# Designing a minibinder against a bacterial ester cyclase

Our target was a bacterial ester cyclase.

Target sequence: MESIEKKKLIKQLHYIWNSGEKEAIPEVYSTDCIVHWPKGWAEHESRGLDGVRQAIEKIRSAFPDWHEEVVDMVAEGNKVVTRYVSTGTLLGSYAGIKEAGKKVEFDEISIYRIEGGKVIEQWCLSDDLSTLRQIGRLEESADL

Starting minibinder sequence: GITKAQLKNQVRSMIEMLKKSKGDPDDVDIAFAAMKRIRKKIKKMIGDDDEALDKFDSLVKNLINSIASGSDSSDDELDDVLDLIDNLRER

The two are predicted to dock like this:
Amino acid sequence: MESIEKKKLIKQLHYIWNSGEKEAIPEVYSTDCIVHWPKGWAEHESRGLDGVRQAIEKIRSAFPDWHEEVVDMVAEGNKVVTRYVSTGTLLGSYAGIKEAGKKVEFDEISIYRIEGGKVIEQWCLSDDLSTLRQIGRLEESADL
Amino acid sequence: GITKAQLKNQVRSMIEMLKKSKGDPDDVDIAFAAMKRIRKKIKKMIGDDDEALDKFDSLVKNLINSIASGSDSSDDELDDVLDLIDNLRER
């Protein structure tokens, strides 16, 4: 699979997350796929098509307007990397608190491993510090 | 079942992607594939209304082609697609 085809596959992947079109997940993700979430998250991994579907449902329930804007994409070997800016408006049900209606904008990076024309493995990093500050779950006086 | 609001969001997401890339051929291909999937969802919602499906196909094809050619009319064409979805008669 050529680099152009791998990049096109990952563009389709981001479209799925941006649209919530869960029926298209099998066109992009392998049935045996593994997604490694940021270490600060409660869930460390999602497995298979059901795992990806549940992750998309979770984020879009919290942010119905969830959007991933790819700002950089590189491909080498069987891997593609995207750097993207994620945005959304938080519903109170996700946070369960006074942050409802807050807008977030933060950087993410994912590495995708592709085999047989589909994503078999993904590693995700997110700027969770920025997200937590924007929704009011982290005091501004926290020095780093 | 999928709602009209969800269908409109999927159309908007497809068009936003295509506009940001200024009609990149890869994104045009992705948009047409997404259109076919959205069409299946509309058919499930409305049943045998071939007139509505044909109108959807025509409006979306024109919209994608307008964006790919750099036409200024794409915002009006998007509104036409969204209005069609709002007026669908569910079964």

Every structure and outcome here was predicted computationally, and none was tested by experiment.

## Step 1: I30E

We began in the binder's second helix. Taken on its own, I30E appeared to disfavor predicted binding. It exchanged a branched hydrocarbon side chain for a negatively charged one, but neither version could be placed reliably on the target, so we had no contacts to explain the result. The starting design stayed.

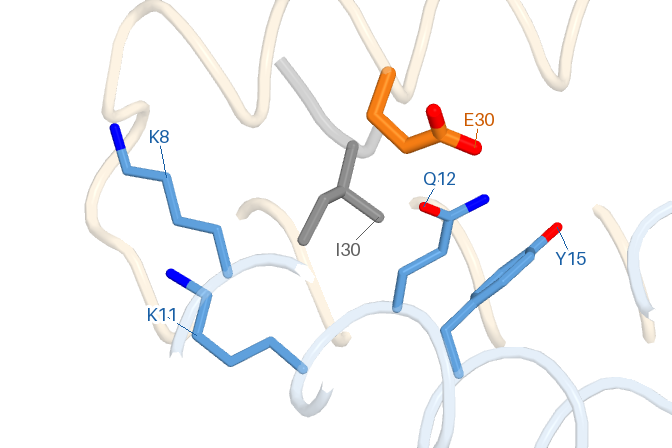
Binder substitution I30E with target K8, K11, Q12 and Y15, showing the old side chain in gray, the new one in orange and target residues in blue. Only one of the repeated predictions is pictured each time, with dashes for its possible hydrogen bonds; the text counts only contacts that most of the models share.

## Step 2: M17Q

The M17Q substitution, in the binder's first helix, greatly boosted predicted affinity for the target. Now we had a complex we could interpret: Q17 lay against target Y15 and hydrogen-bonded to the backbone of target K11. Glutamine is about as long as methionine, but its amide can donate hydrogen bonds, and that directional link plausibly helped fix the helix in place. This became the best design so far.

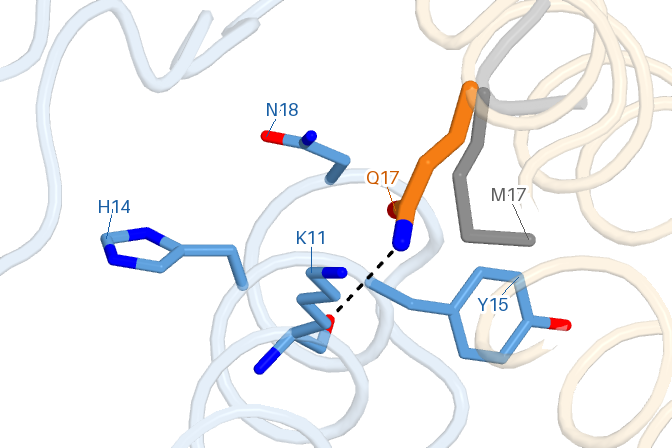
Binder substitution M17Q with target K11, H14, Y15 and N18.

## Step 3: S13A

One turn back along that helix, the S13A variant was predicted to bind more tightly than the best design so far. Serine had touched target N18 and S19 and hydrogen-bonded to the N18 backbone. Alanine kept the packing without the bond. Hydrogen bonds from binder N9 to the target S19 backbone and from binder K20 to target H67 also disappeared.

How could that help? Alanine favors helices and has no hydroxyl to strip of water, which may have outweighed those losses. We carried S13A forward.

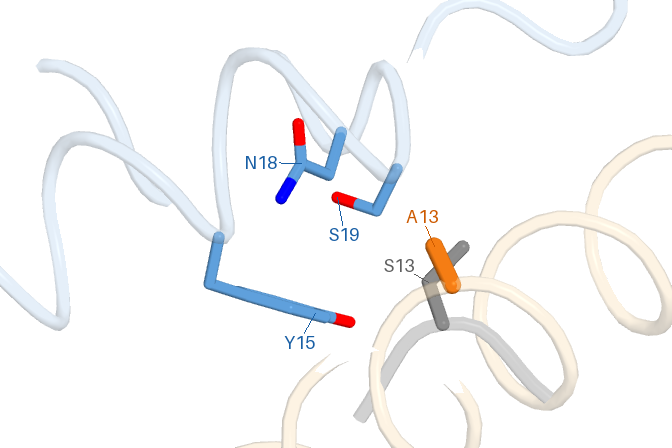
Binder substitution S13A with target Y15, N18 and S19.

## Step 4: N62Q

By itself, N62Q in the binder's third helix appeared binding-neutral in the prediction. Neither the shorter amide nor the longer one made lasting contact with the target. Elsewhere, binder K20 regained its hydrogen bond to target H67, with no evident benefit. We kept N62.

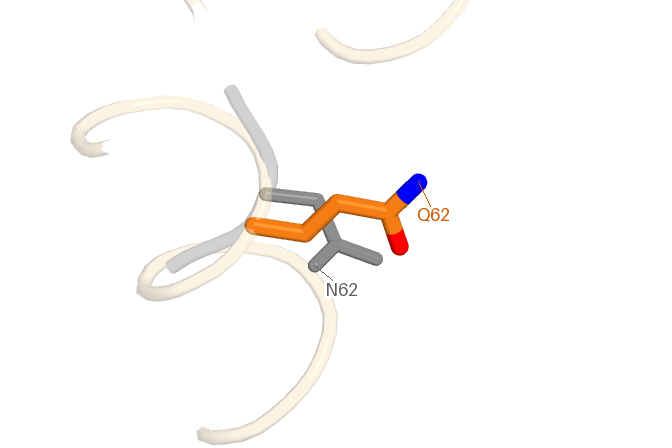
Binder substitution N62Q, with no target residue near enough to draw.

## Step 5: R89K

The R89K substitution, in a loop near the binder's C terminus, left predicted affinity about where it was. Both side chains carried a positive charge and neither engaged the target consistently, so there was presumably little for the interface to notice. R89 stayed.

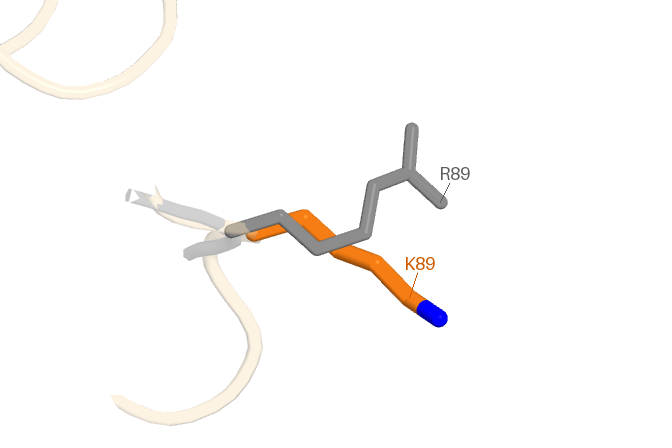
Binder substitution R89K, with no target residue within drawing range.

## Step 6: Q17M

The Q17M variant, which returned methionine to the first helix, was predicted to bind far less tightly than the best design so far. Glutamine had by now been hydrogen-bonding to the backbone at both target K11 and Y15. Methionine still rested on Y15, but those bonds were gone.

Other contacts appeared: binder N9 and K20 hydrogen-bonded to the target's S19 backbone and H67, respectively, and binder D27 formed a salt bridge with target K11. They evidently did not compensate, which suggested that the amide's hold on the backbone was especially valuable. We kept Q17.

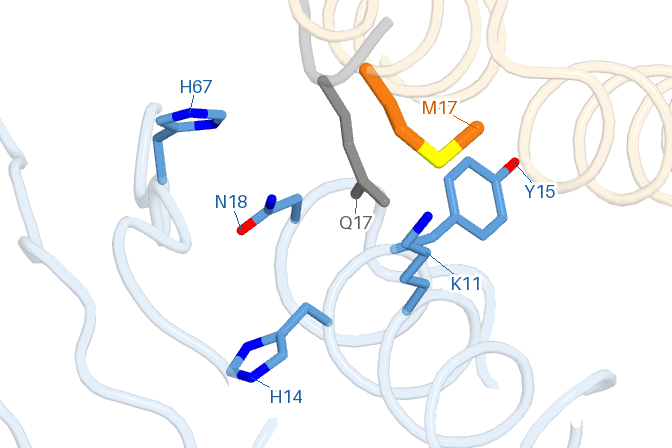
Binder substitution Q17M with target K11, H14, Y15, N18 and H67.

## Step 7: M14A

Taken alone, M14A in the first helix appeared to favor binding in the model. Methionine had leaned on target Y15, and alanine still did, despite being so much smaller. Its neighbor, binder A13, now reached Y15 as well. One reading was that trimming a long, flexible side chain let the helix settle more snugly against the aromatic ring. M14A joined the best design so far.

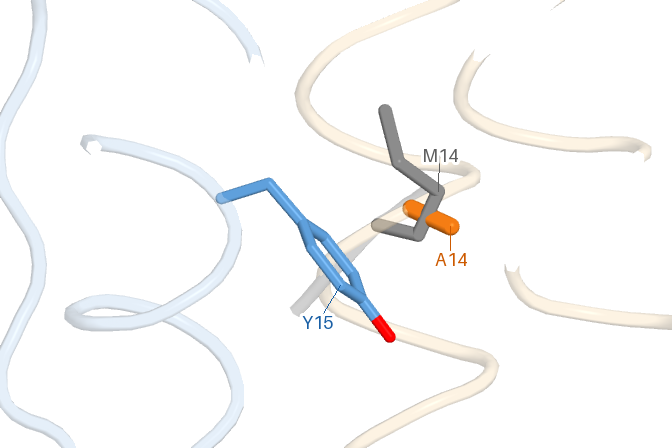
Binder substitution M14A with target Y15.

## Step 8: D26K

The D26K substitution, in the second helix, severely compromised predicted affinity. Aspartate had sat against target K8 and formed a salt bridge with target K11. With lysine there, the binder no longer had a dependable placement. The charges offered a likely reason: a negative group beside these lysines had become a positive one, turning attraction into repulsion. We kept D26.

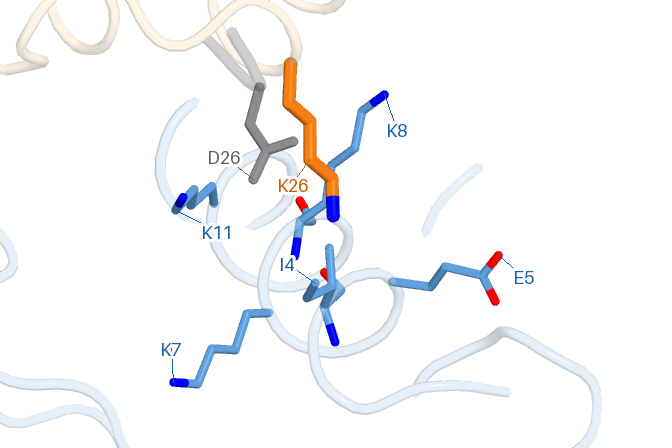
Binder substitution D26K, overlaid on the earlier design's pose, with target I4, E5, K7, K8 and K11.

## Step 9: S71E

The S71E variant was expected to bind about as tightly as the best design so far. This position lay in a binder loop, where neither serine nor glutamate held on to any target residue. The added negative charge apparently found no partner, and S71 remained.

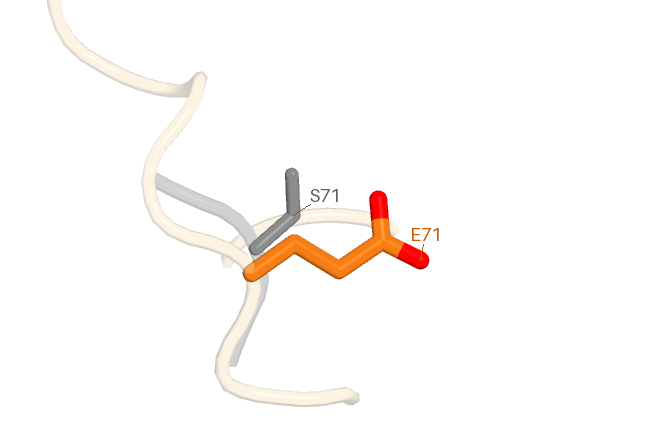
Binder substitution S71E, with no target residue close enough to show.

## Step 10: K41A

On its own, K41A in the second helix appeared to disfavor predicted binding strongly. Lysine had formed salt bridges with target E21 and E23, and had also packed against E23. Alanine, with neither the reach nor the charge, lost touch with the target. This acidic patch seemed to need a positive partner, and K41 stayed.

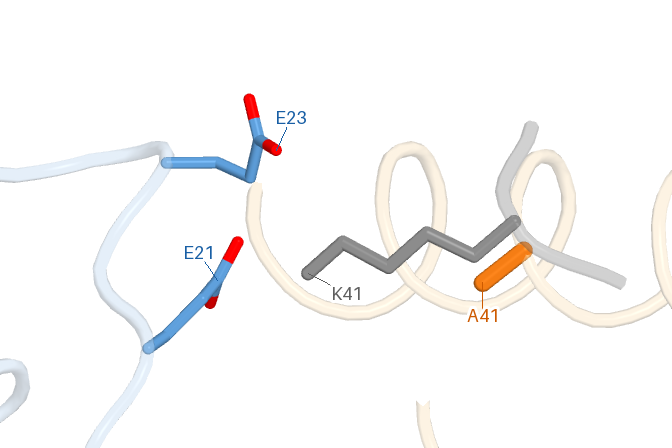
Binder substitution K41A with target E21 and E23.

## Step 11: D50E

The D50E substitution, in the third helix, spared predicted affinity without improving it. It preserved the negative charge and lengthened the side chain by a methylene group, but neither residue had a persistent partner on the target. We stayed with D50.

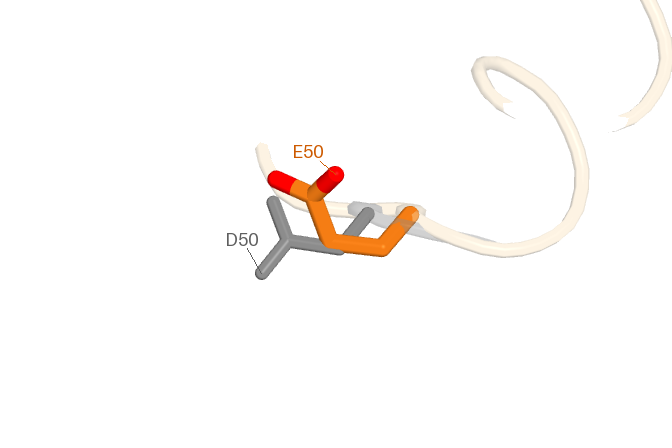
Binder substitution D50E, with no target residue near enough to appear.

## Step 12: K20L

Back in the first helix, the K20L variant was predicted to bind about as tightly as the best design so far. In that design, lysine had a hydrogen bond to target H67, along with packing and a salt bridge at target E69. Leucine retained only the E69 packing.

So a salt bridge could be lost at little cost. Perhaps these polar contacts barely repaid the price of pulling the lysine away from water. K20L was not carried forward.

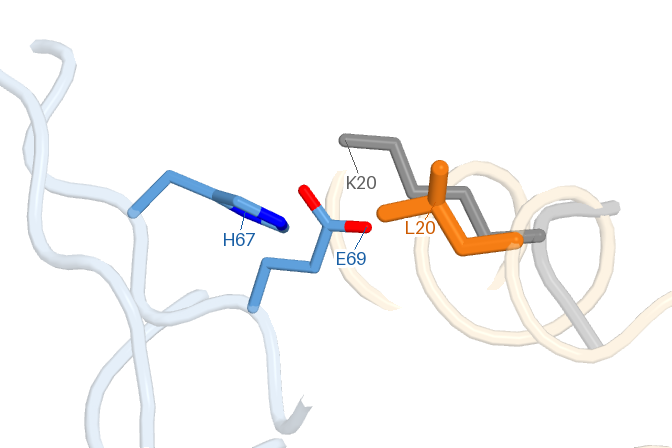
Binder substitution K20L with target H67 and E69.

## Step 13: A34L

Taken by itself, A34L in the second helix appeared to weaken modelled binding greatly. Both residues touched target Y15, but the surrounding contacts shifted. Binder D26 switched its salt bridge from target K11 to K8, binder D27 picked up K11, and binder D29 lost its packing and salt bridge with K8. Binder Q10 gained a backbone hydrogen bond to Y15.

The likely explanation was crowding, with leucine's bulk nudging the helix into a less favorable position. We kept A34.

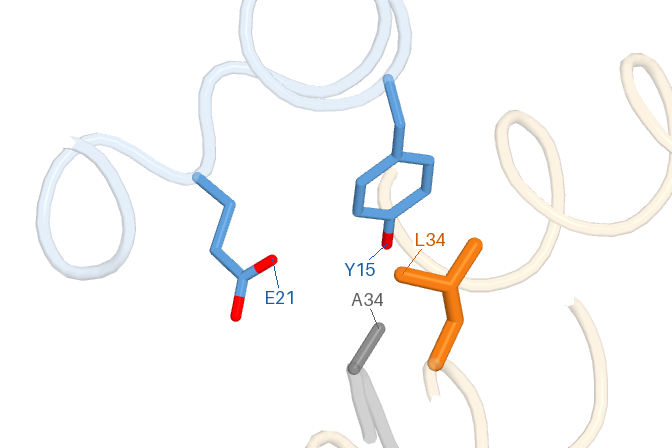
Binder substitution A34L with target Y15 and E21.

## Step 14: A14S

The A14S substitution, in the first helix, compromised predicted affinity. Serine met target Y15 just as alanine had, while binder K41 lost its packing against target E23. Alanine had now outperformed both methionine and serine here, so small size alone seemed insufficient. A hydroxyl may have suited the ring less well than a plain methyl group, and serine is also a poorer helix former. A14 stayed.

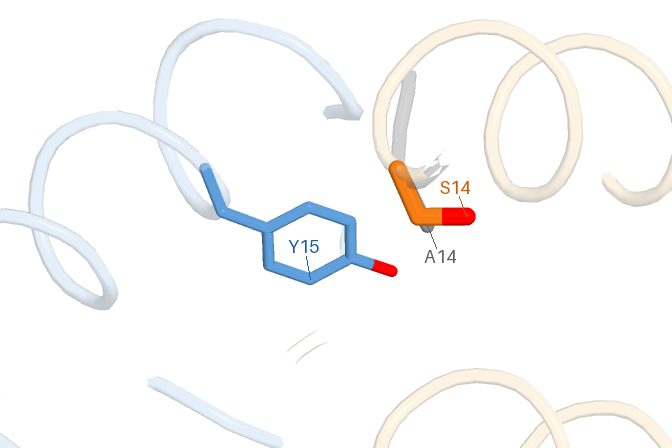
Binder substitution A14S with target Y15.

## Step 15: I30Y

The I30Y variant was predicted to bind far less tightly than the best design so far. From the second helix, isoleucine had nestled among target K11, Q12 and Y15. With tyrosine, no trustworthy arrangement of the complex emerged. Glutamate had also fared worse here, in the starting design, so the site probably preferred a moderately sized hydrophobic group to a charge or a large ring. We kept I30.

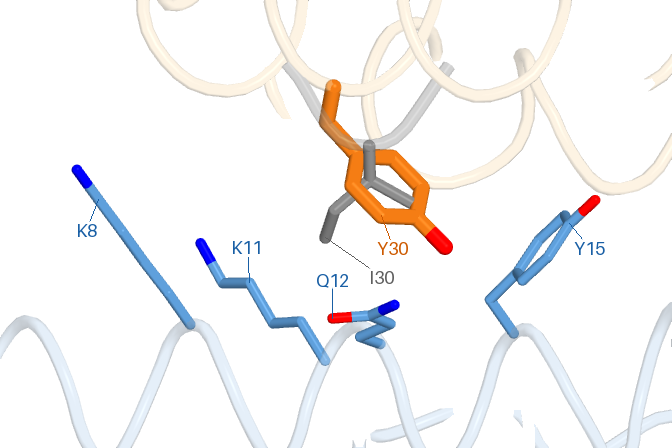
Binder substitution I30Y with target K8, K11, Q12 and Y15.

## Step 16: I2V, E16R and K20N

Taken together, I2V, E16R and K20N appeared to favor predicted binding. Binder position 2, in a loop, made no lasting target contact before or after. In the first helix, E16 had only grazed target H67, whereas the longer R16 lay against it and formed a hydrogen bond. N20 gave up lysine's bond to H67 and its salt bridge to target E69, but hydrogen-bonded to E69 and still packed there.

Giving H67 and E69 separate partners may have helped, although we could not credit any single substitution. All three were carried forward.

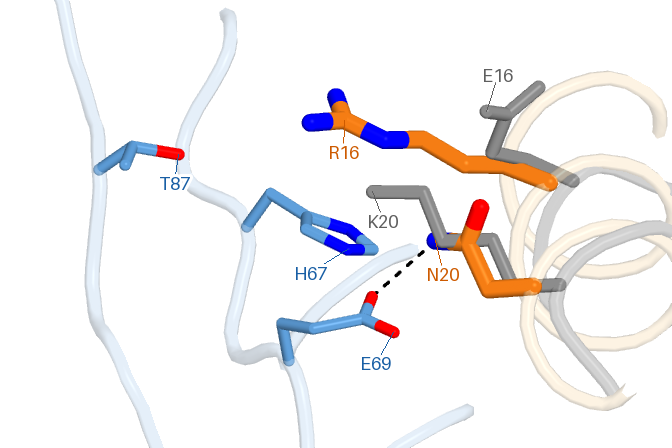
Binder substitutions K20N and E16R with target H67, E69 and T87.

## Step 17: Q10N, D29N and R37H

The combination of Q10N, D29N and R37H sharply reduced predicted affinity. In the first helix, Q10 had touched target S19 and E21. In the second, D29 had packed and formed a salt bridge with target K8, while R37 had rested against target E21 and formed salt bridges with E21 and E27.

The variant could not be positioned with confidence. Shorter side chains at binder positions 10 and 37, the lost charge at 29 and histidine's mostly neutral state could each have contributed, but this step did not separate them. None was kept.

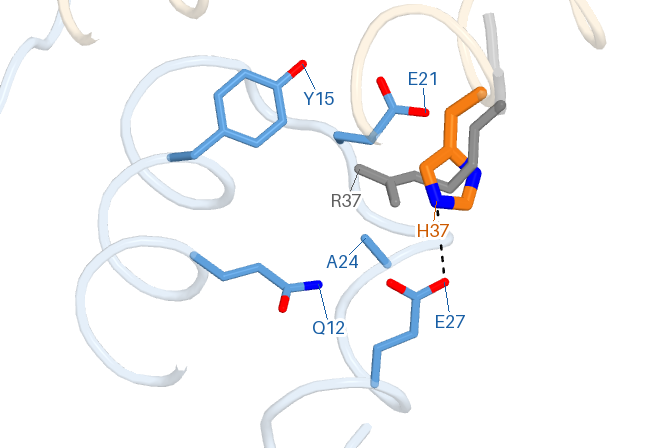
Binder substitution R37H with target Q12, Y15, E21, A24 and E27.

## The resulting design: I2V, S13A, M14A, E16R, M17Q and K20N

The best design overall came from step 16. It had a confidently modelled interface and was predicted to bind far better than the starting design.

Final sequence: GVTKAQLKNQVRAAIRQLKNSKGDPDDVDIAFAAMKRIRKKIKKMIGDDDEALDKFDSLVKNLINSIASGSDSSDDELDDVLDLIDNLRER

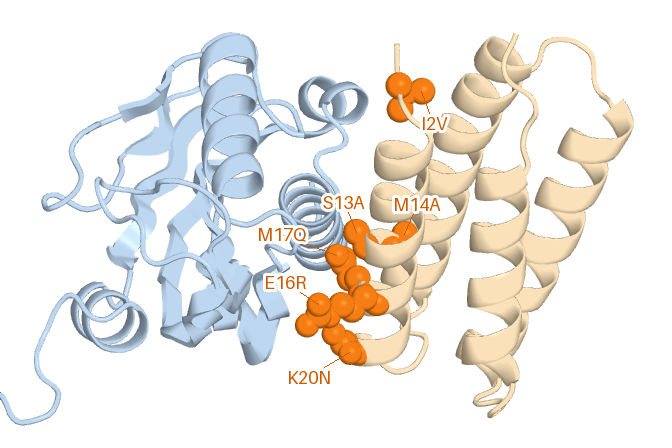
The whole final complex, with the target in pale blue, the binder in pale orange and side chains that differ from the start as orange spheres.

So what did this target want from a binder? The predictions favored two helices fitted closely around target Y15. Binder position 17 did best with glutamine, whose amide reached the target backbone. Around it, they favored alanine at 13, 14 and 34 and the medium-sized, hydrophobic isoleucine at 30.

On either side, the predictions favored complementary charges. Binder D24, D26 and D29 faced target K8 and K11, while binder R37 and K41 faced target E21, E23 and E27. Of these, only D26 and K41 were tested individually. Binder Q10 added packing, and R16 and N20, favored as part of a group, supplied hydrogen bonds to target H67 and E69.

The predictions argued against methionine at binder positions 14 and 17, serine at 13 and 14, extra bulk at 30 and 34, an acid at 30, and reversing the charge at 26 or trimming away the lysine at 41. Single substitutions away from the interface made little predicted difference.